# Mutations in a minibinder against a DUF4254 domain-containing protein from Gordonia

Target sequence: MSSSAPPGPRDLNGRVVEQGRLARLRSRLRPRAGAGPLTLDERVEVVARSDDDAIASSVALDASSWRAADEVILRHVVEVPPDRRAAAAAVAALDGYESVDDERWGPRPAPRDDRLVVLVLARVQLLDAMHLSQERSRMASLGSRHGGFAREWAVLQRPPL

Starting binder sequence: MKIELKVEIINNYAYVYLYNGKNKYYFKLSGDSIIITTDKSEASLFNIEFARNTARYYYKLLGPELAKKYKLELVE

The two are predicted to dock like this:
Amino acid sequence: MSSSAPPGPRDLNGRVVEQGRLARLRSRLRPRAGAGPLTLDERVEVVARSDDDAIASSVALDASSWRAADEVILRHVVEVPPDRRAAAAAVAALDGYESVDDERWGPRPAPRDDRLVVLVLARVQLLDAMHLSQERSRMASLGSRHGGFAREWAVLQRPPL
Amino acid sequence: MKIELKVEIINNYAYVYLYNGKNKYYFKLSGDSIIITTDKSEASLFNIEFARNTARYYYKLLGPELAKKYKLELVE
């Protein structure tokens, strides 16, 4: 019965930003403006990624084709015991992460630890190095508290025009 | 009295806590804020870069208030 309206644009913490009347008017008046707010089901490409916990977020982003002015999908791969997956996903949802179970971004990775299962978590946000480090920390803590670990992250954006 | 704001590195992650010589008060990321817990099992594991940046931020933020009563030291 119910459906959600498309969310507005999101900030550096993945929170929907309320636009003022002038900002909404200006966005509607710009010819050939970019697509509306990014959604998790859009065509996107990986612009930055790492499975190296030691790499600095700024180093990874600076070496990439990431475009700071545009929203990203921030995607994490976390491995947890099968009986902890639902709880881990529920905790992540409190911070706006959706669990993605399909292969929209390519084949699902096989677990690195065969006693664990893969949990793919994603949300839309603006991004900078500090907020990437914040989210890497969130996922490391999530993994550890659920008997697992955060394996990798990726930043996805619409293909450039 | 001396209080240390410490970054304790464990493998590729870090805890951040305030230490008064007896008790550790750990940082926890809750939503987009840092809160304090004395329960280590509730403490966040931080990316090391974030841990250091966060500790430096709170060192500067807390220094003036704590300097009235304590000597705050940053140990990263």

All structures and effects on binding described here were computed, not measured, and reflect how a predictive model rated each interface.

## Binder helix 1 and strand 3

The first mutation, E49L, replaced a helix 1 glutamate that rested against target A56 and hydrogen-bonded to target S133 and the S57 backbone. The mutant scored far below the starting design and could not be placed reliably on the target. Leucine's side chain cannot form hydrogen bonds, which suggests that this site needed the glutamate's polar end.

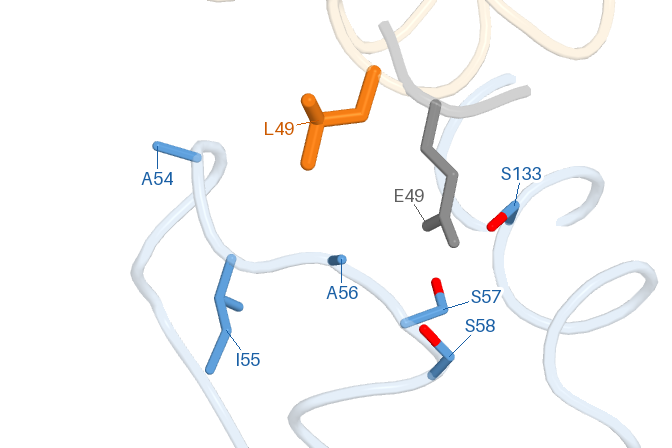
E49L near target A56, S57 and S133, with the old side chain in gray, the new one in orange and target residues in blue. In every panel, a dashed line is a polar contact in that particular model; the text follows the consensus of the predictions, so the two can differ.

F50M changed the next helix residue, whose ring lay against target S133 and Q134. The modelled interaction became much weaker, and no dependable binding mode emerged. Methionine is also hydrophobic, but its flexible chain probably could not replace a broad, rigid ring.

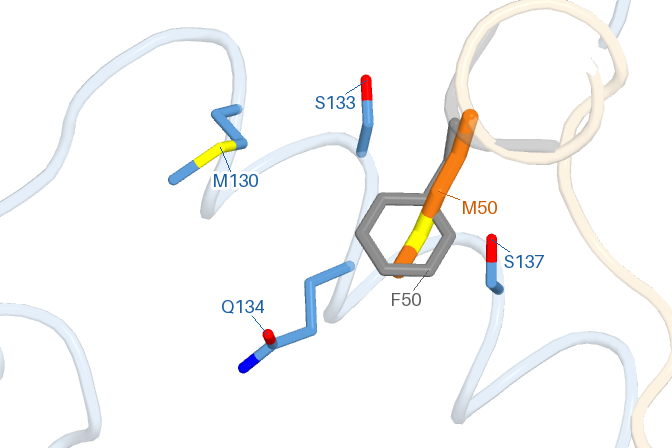
F50M with target M130, S133, Q134 and S137.

S30L, in strand 3, altered a serine with no consistent target contact. It scored below the starting design. The leucine made no consistent contact either, so the interface offered no explanation.

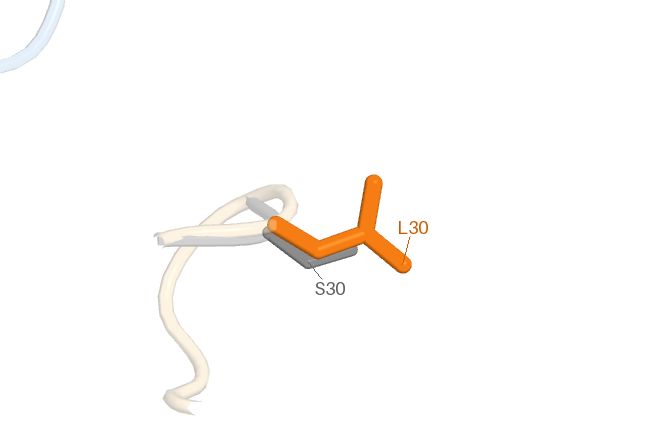
S30L, with no target residue close enough to be shown.

Binder L29, in the same strand, nestled against target Q134 and R138. Changing it with L29M greatly weakened the modelled interaction and left the binder's placement uncertain. Both of those target residues have nonpolar stems, which branched leucine may have fitted better than linear methionine.

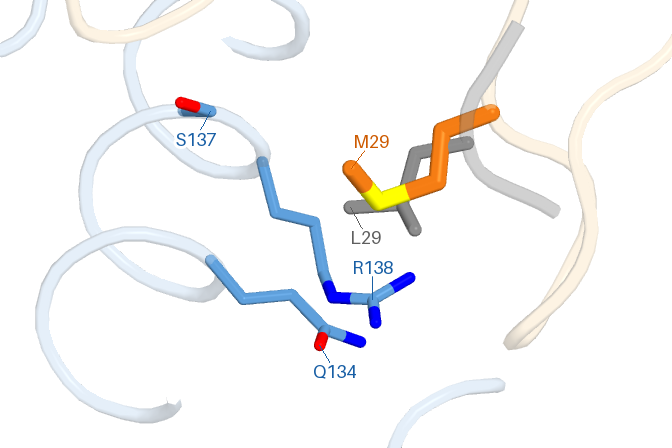
L29M beside target Q134, S137 and R138.

L29N put an amide at the same contact with target Q134 and R138. This mutant scored far below the starting design, again without a trustworthy pose. Asparagine is branched but polar, so the two substitutions together suggested that leucine's shape and hydrophobicity both mattered.

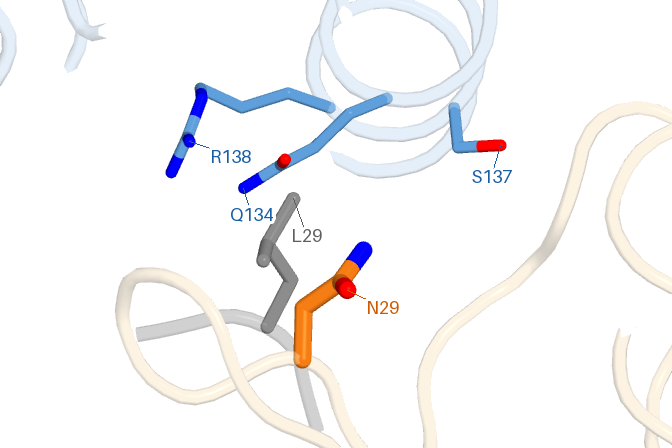
L29N beside target Q134, S137 and R138.

N53Y replaced a helix 1 asparagine that had no regular partner on the target. The modelled interaction grew stronger, and the mutant became the running best. The tyrosine lay against target M130, while binder N12 gained contact with target A54 and binder N47 touched and hydrogen-bonded to target S133. Aromatic rings pair well with methionine, and the longer reach plausibly extended the interface.

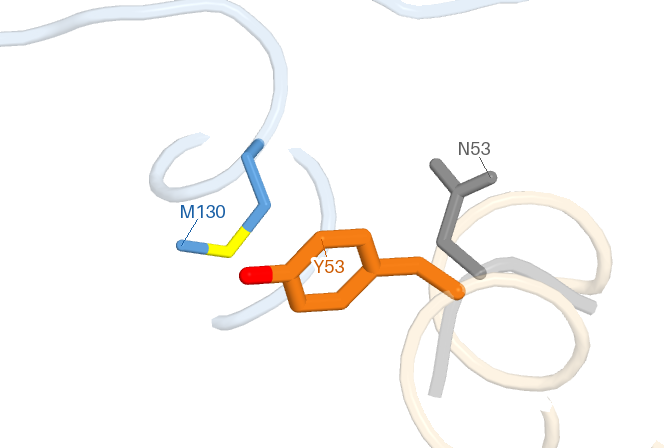
N53Y with target M130.

## Helix 1 and the loop leading into it

N47S shortened a loop residue that touched and hydrogen-bonded to target S133, and whose backbone bonded to target S137. It scored below the running best. Serine kept only the backbone bond and was probably too small to stay against S133.

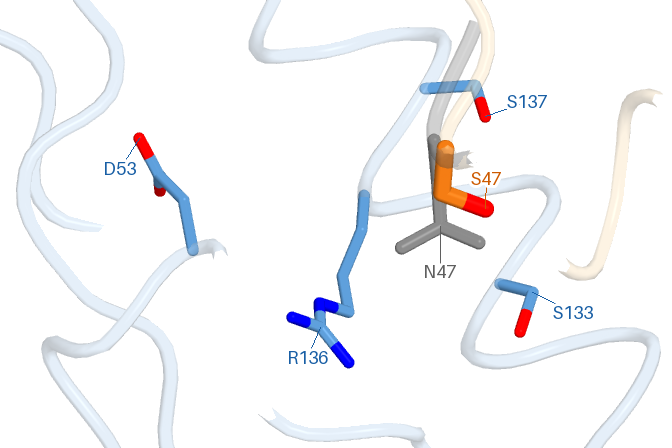
N47S among target D53, S133, R136 and S137.

A67S, farther along helix 1, changed an alanine that made no lasting target contact. The mutant scored above the running best and took its place, so N53Y/A67S was carried forward. The serine also lacked a lasting contact, leaving the gain unexplained.

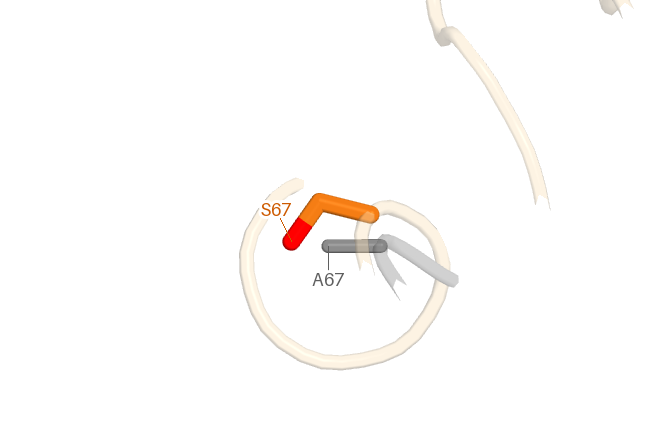
A67S, with no target residue within drawing range.

F50D introduced a charge where the binder's ring now covered target M130, S133 and Q134. The modelled interaction was much weaker. The binder shifted, and its aspartate formed a salt bridge with target R136 and hydrogen bonds with S57 and S133. Other contacts rearranged: binder T54 reached target M130, binder N47 bonded to the target D53 backbone, and the backbone bond of binder L45 moved from target S141 to S137. Binder N12 and Y13 lost their packing against target D53 and A140, respectively. As with F50M, losing the ring seemed the likely cause, and the new polar contacts did not compensate.

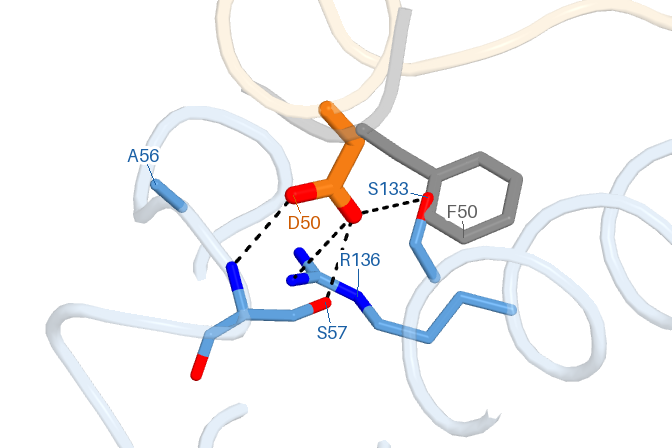
F50D near target A56, S57, S133 and R136, with the old binder superimposed on the new pose.

E42A removed a loop glutamate that only grazed target R145. This mutant scored below the running best, even though the alanine's backbone hydrogen-bonded to R145. A negative charge near the arginine may have helped without forming a stable salt bridge.

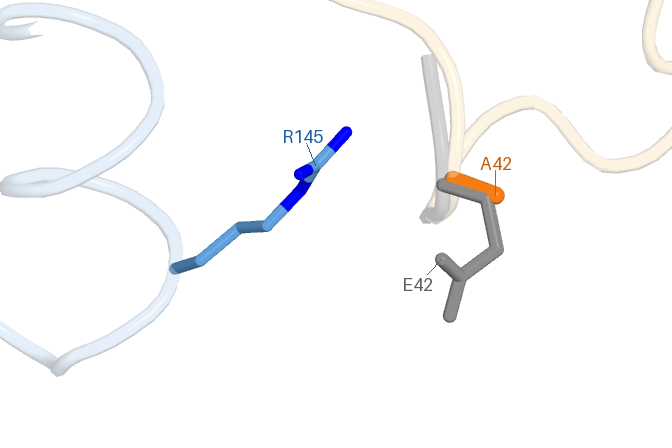
E42A next to target R145.

N47V returned to the loop asparagine, which at this stage leaned on target S133 and bonded to target S137 through its backbone. The modelled interaction strengthened, making N47V/N53Y/A67S the running best. Valine retained both contacts and also pressed against target R136, while binder S44 gained a hydrogen bond to target R145. Considered alongside N47S, this suggested that the position benefited from enough bulk to cover S133 and did not need a polar side chain.

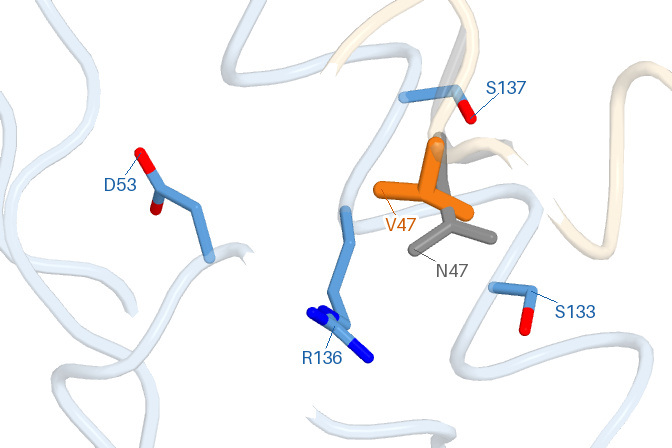
N47V among target D53, S133, R136 and S137.

Y53H exchanged the binder ring lying on target M130 for a smaller, more polar one. The mutant scored about level with the running best, and tyrosine was retained. Histidine also lay against M130, so either ring appeared able to supply the contact that asparagine had lacked.

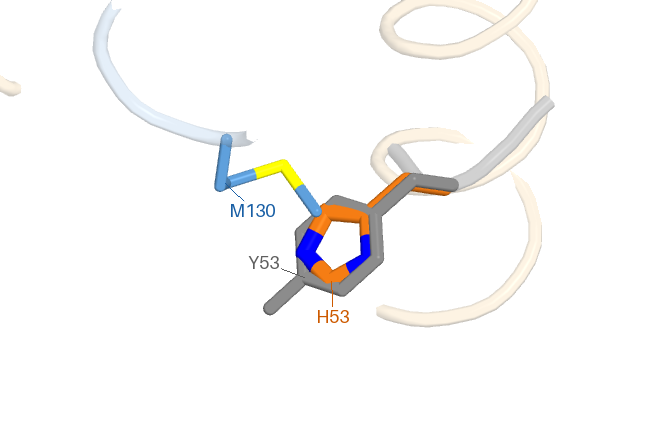
Y53H with target M130.

## Binder loops around the target's helical face

E42D shortened the acidic loop residue, whose backbone by now hydrogen-bonded to target R145. The modelled interaction was essentially unchanged, and the mutation was not kept. Aspartate preserved the backbone bond. Since alanine had also made that bond yet scored lower, charge seemed more important here than side-chain length.

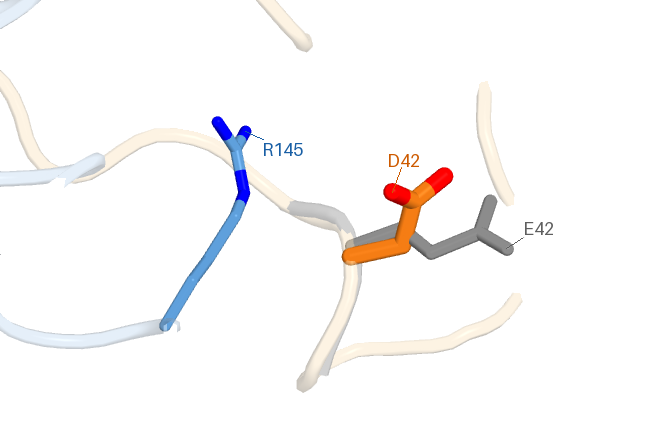
E42D next to target R145.

N12K lengthened a binder loop residue that touched target D53 and A54. It scored about the same as the running best, which stayed in place. Lysine touched D53 without forming a salt bridge and lost A54, while the backbone of binder A43 gained a hydrogen bond to target R145. Placing a positive charge near an aspartate was apparently not enough to help.

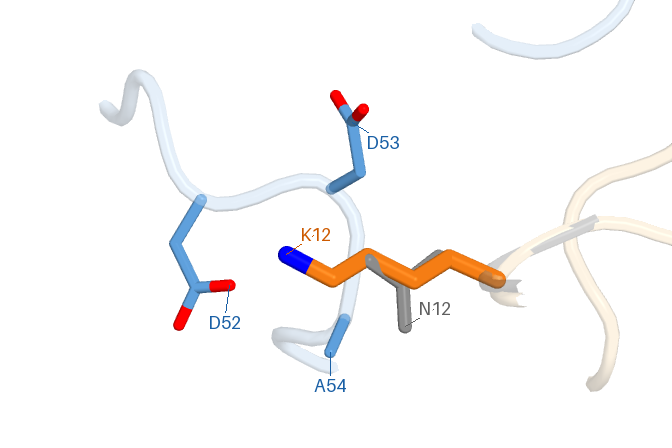
N12K near target D52, D53 and A54.

G31S added a side chain to a loop glycine whose backbone hydrogen-bonded to target R138. The modelled interaction held steady, and glycine was kept. Serine maintained that bond and added one to target R15, and the backbone of binder A43 again bonded to target R145. The new bonds may merely have replaced similar ones with water.

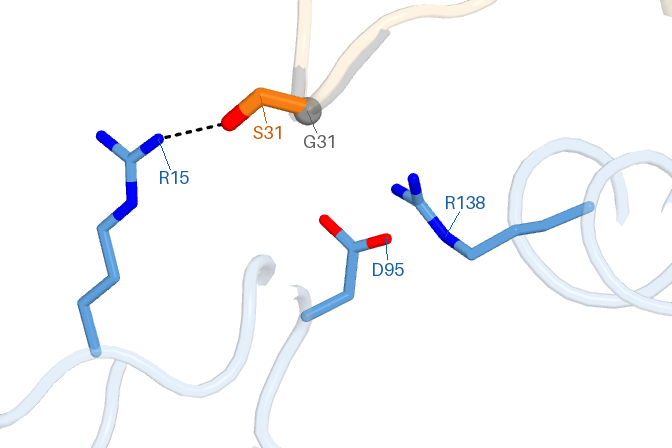
G31S with target R15, D95 and R138.

L45K replaced a loop leucine that engaged target S141 through a backbone hydrogen bond. The mutant scored far below the running best and had no reliable docked arrangement. A backbone contact alone did not explain this sensitivity. Leucine may have held the loop in shape, or lysine may have been repelled by nearby target R145.

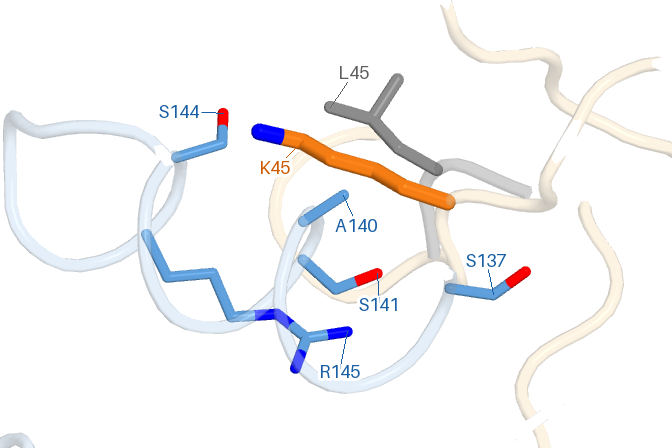
L45K near target S137, A140, S141, S144 and R145, with the mutant superimposed on the earlier design's pose.

## The resulting interface

The best design overall was N47V/N53Y/A67S, which scored far above the starting design and had a confidently predicted interface.

Final binder sequence: MKIELKVEIINNYAYVYLYNGKNKYYFKLSGDSIIITTDKSEASLFVIEFARYTARYYYKLLGPELSKKYKLELVE

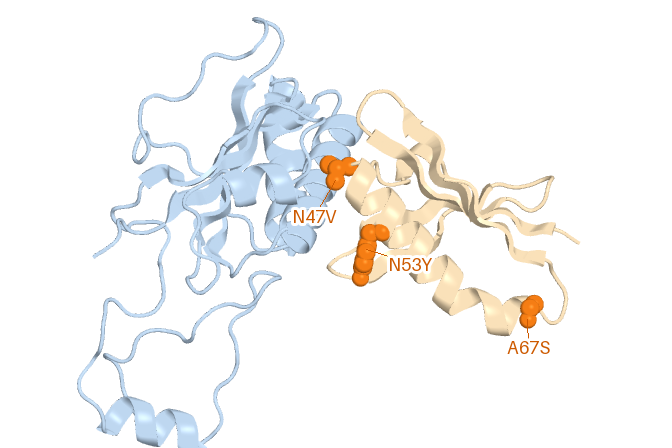
The whole final complex, with the target in pale blue, the binder in pale orange and the side chains that differ from the start as orange spheres.

The predictions favored close packing along the target helix spanning M130 to R145. On the binder, this meant leucine at 29 against target Q134 and R138, phenylalanine at 50 over M130, S133 and Q134, valine at 47 against S133 and R136, and tyrosine or histidine at 53 on M130. They also favored glutamate at binder position 49 for hydrogen bonds to target S57 and S133, an acidic residue at 42 near target R145, and leucine at 45. Serine was preferred at binder positions 30 and 67 for reasons the contacts did not reveal.

Backbone bonds from the binder loops to target S137, R138, S141 and R145 supported this arrangement. Binder Y13 on target D53 and A140, F46 on target S137, and the salt bridge from binder D32 to target R15 persisted but were not tested by mutation.

The predictions argued against replacing binder L29 or F50, even with methionine, and against a nonpolar residue at 49, serine at 47, alanine at 42 or lysine at 45. Lysine at 12 and serine at 31 were tolerated but offered no predicted gain.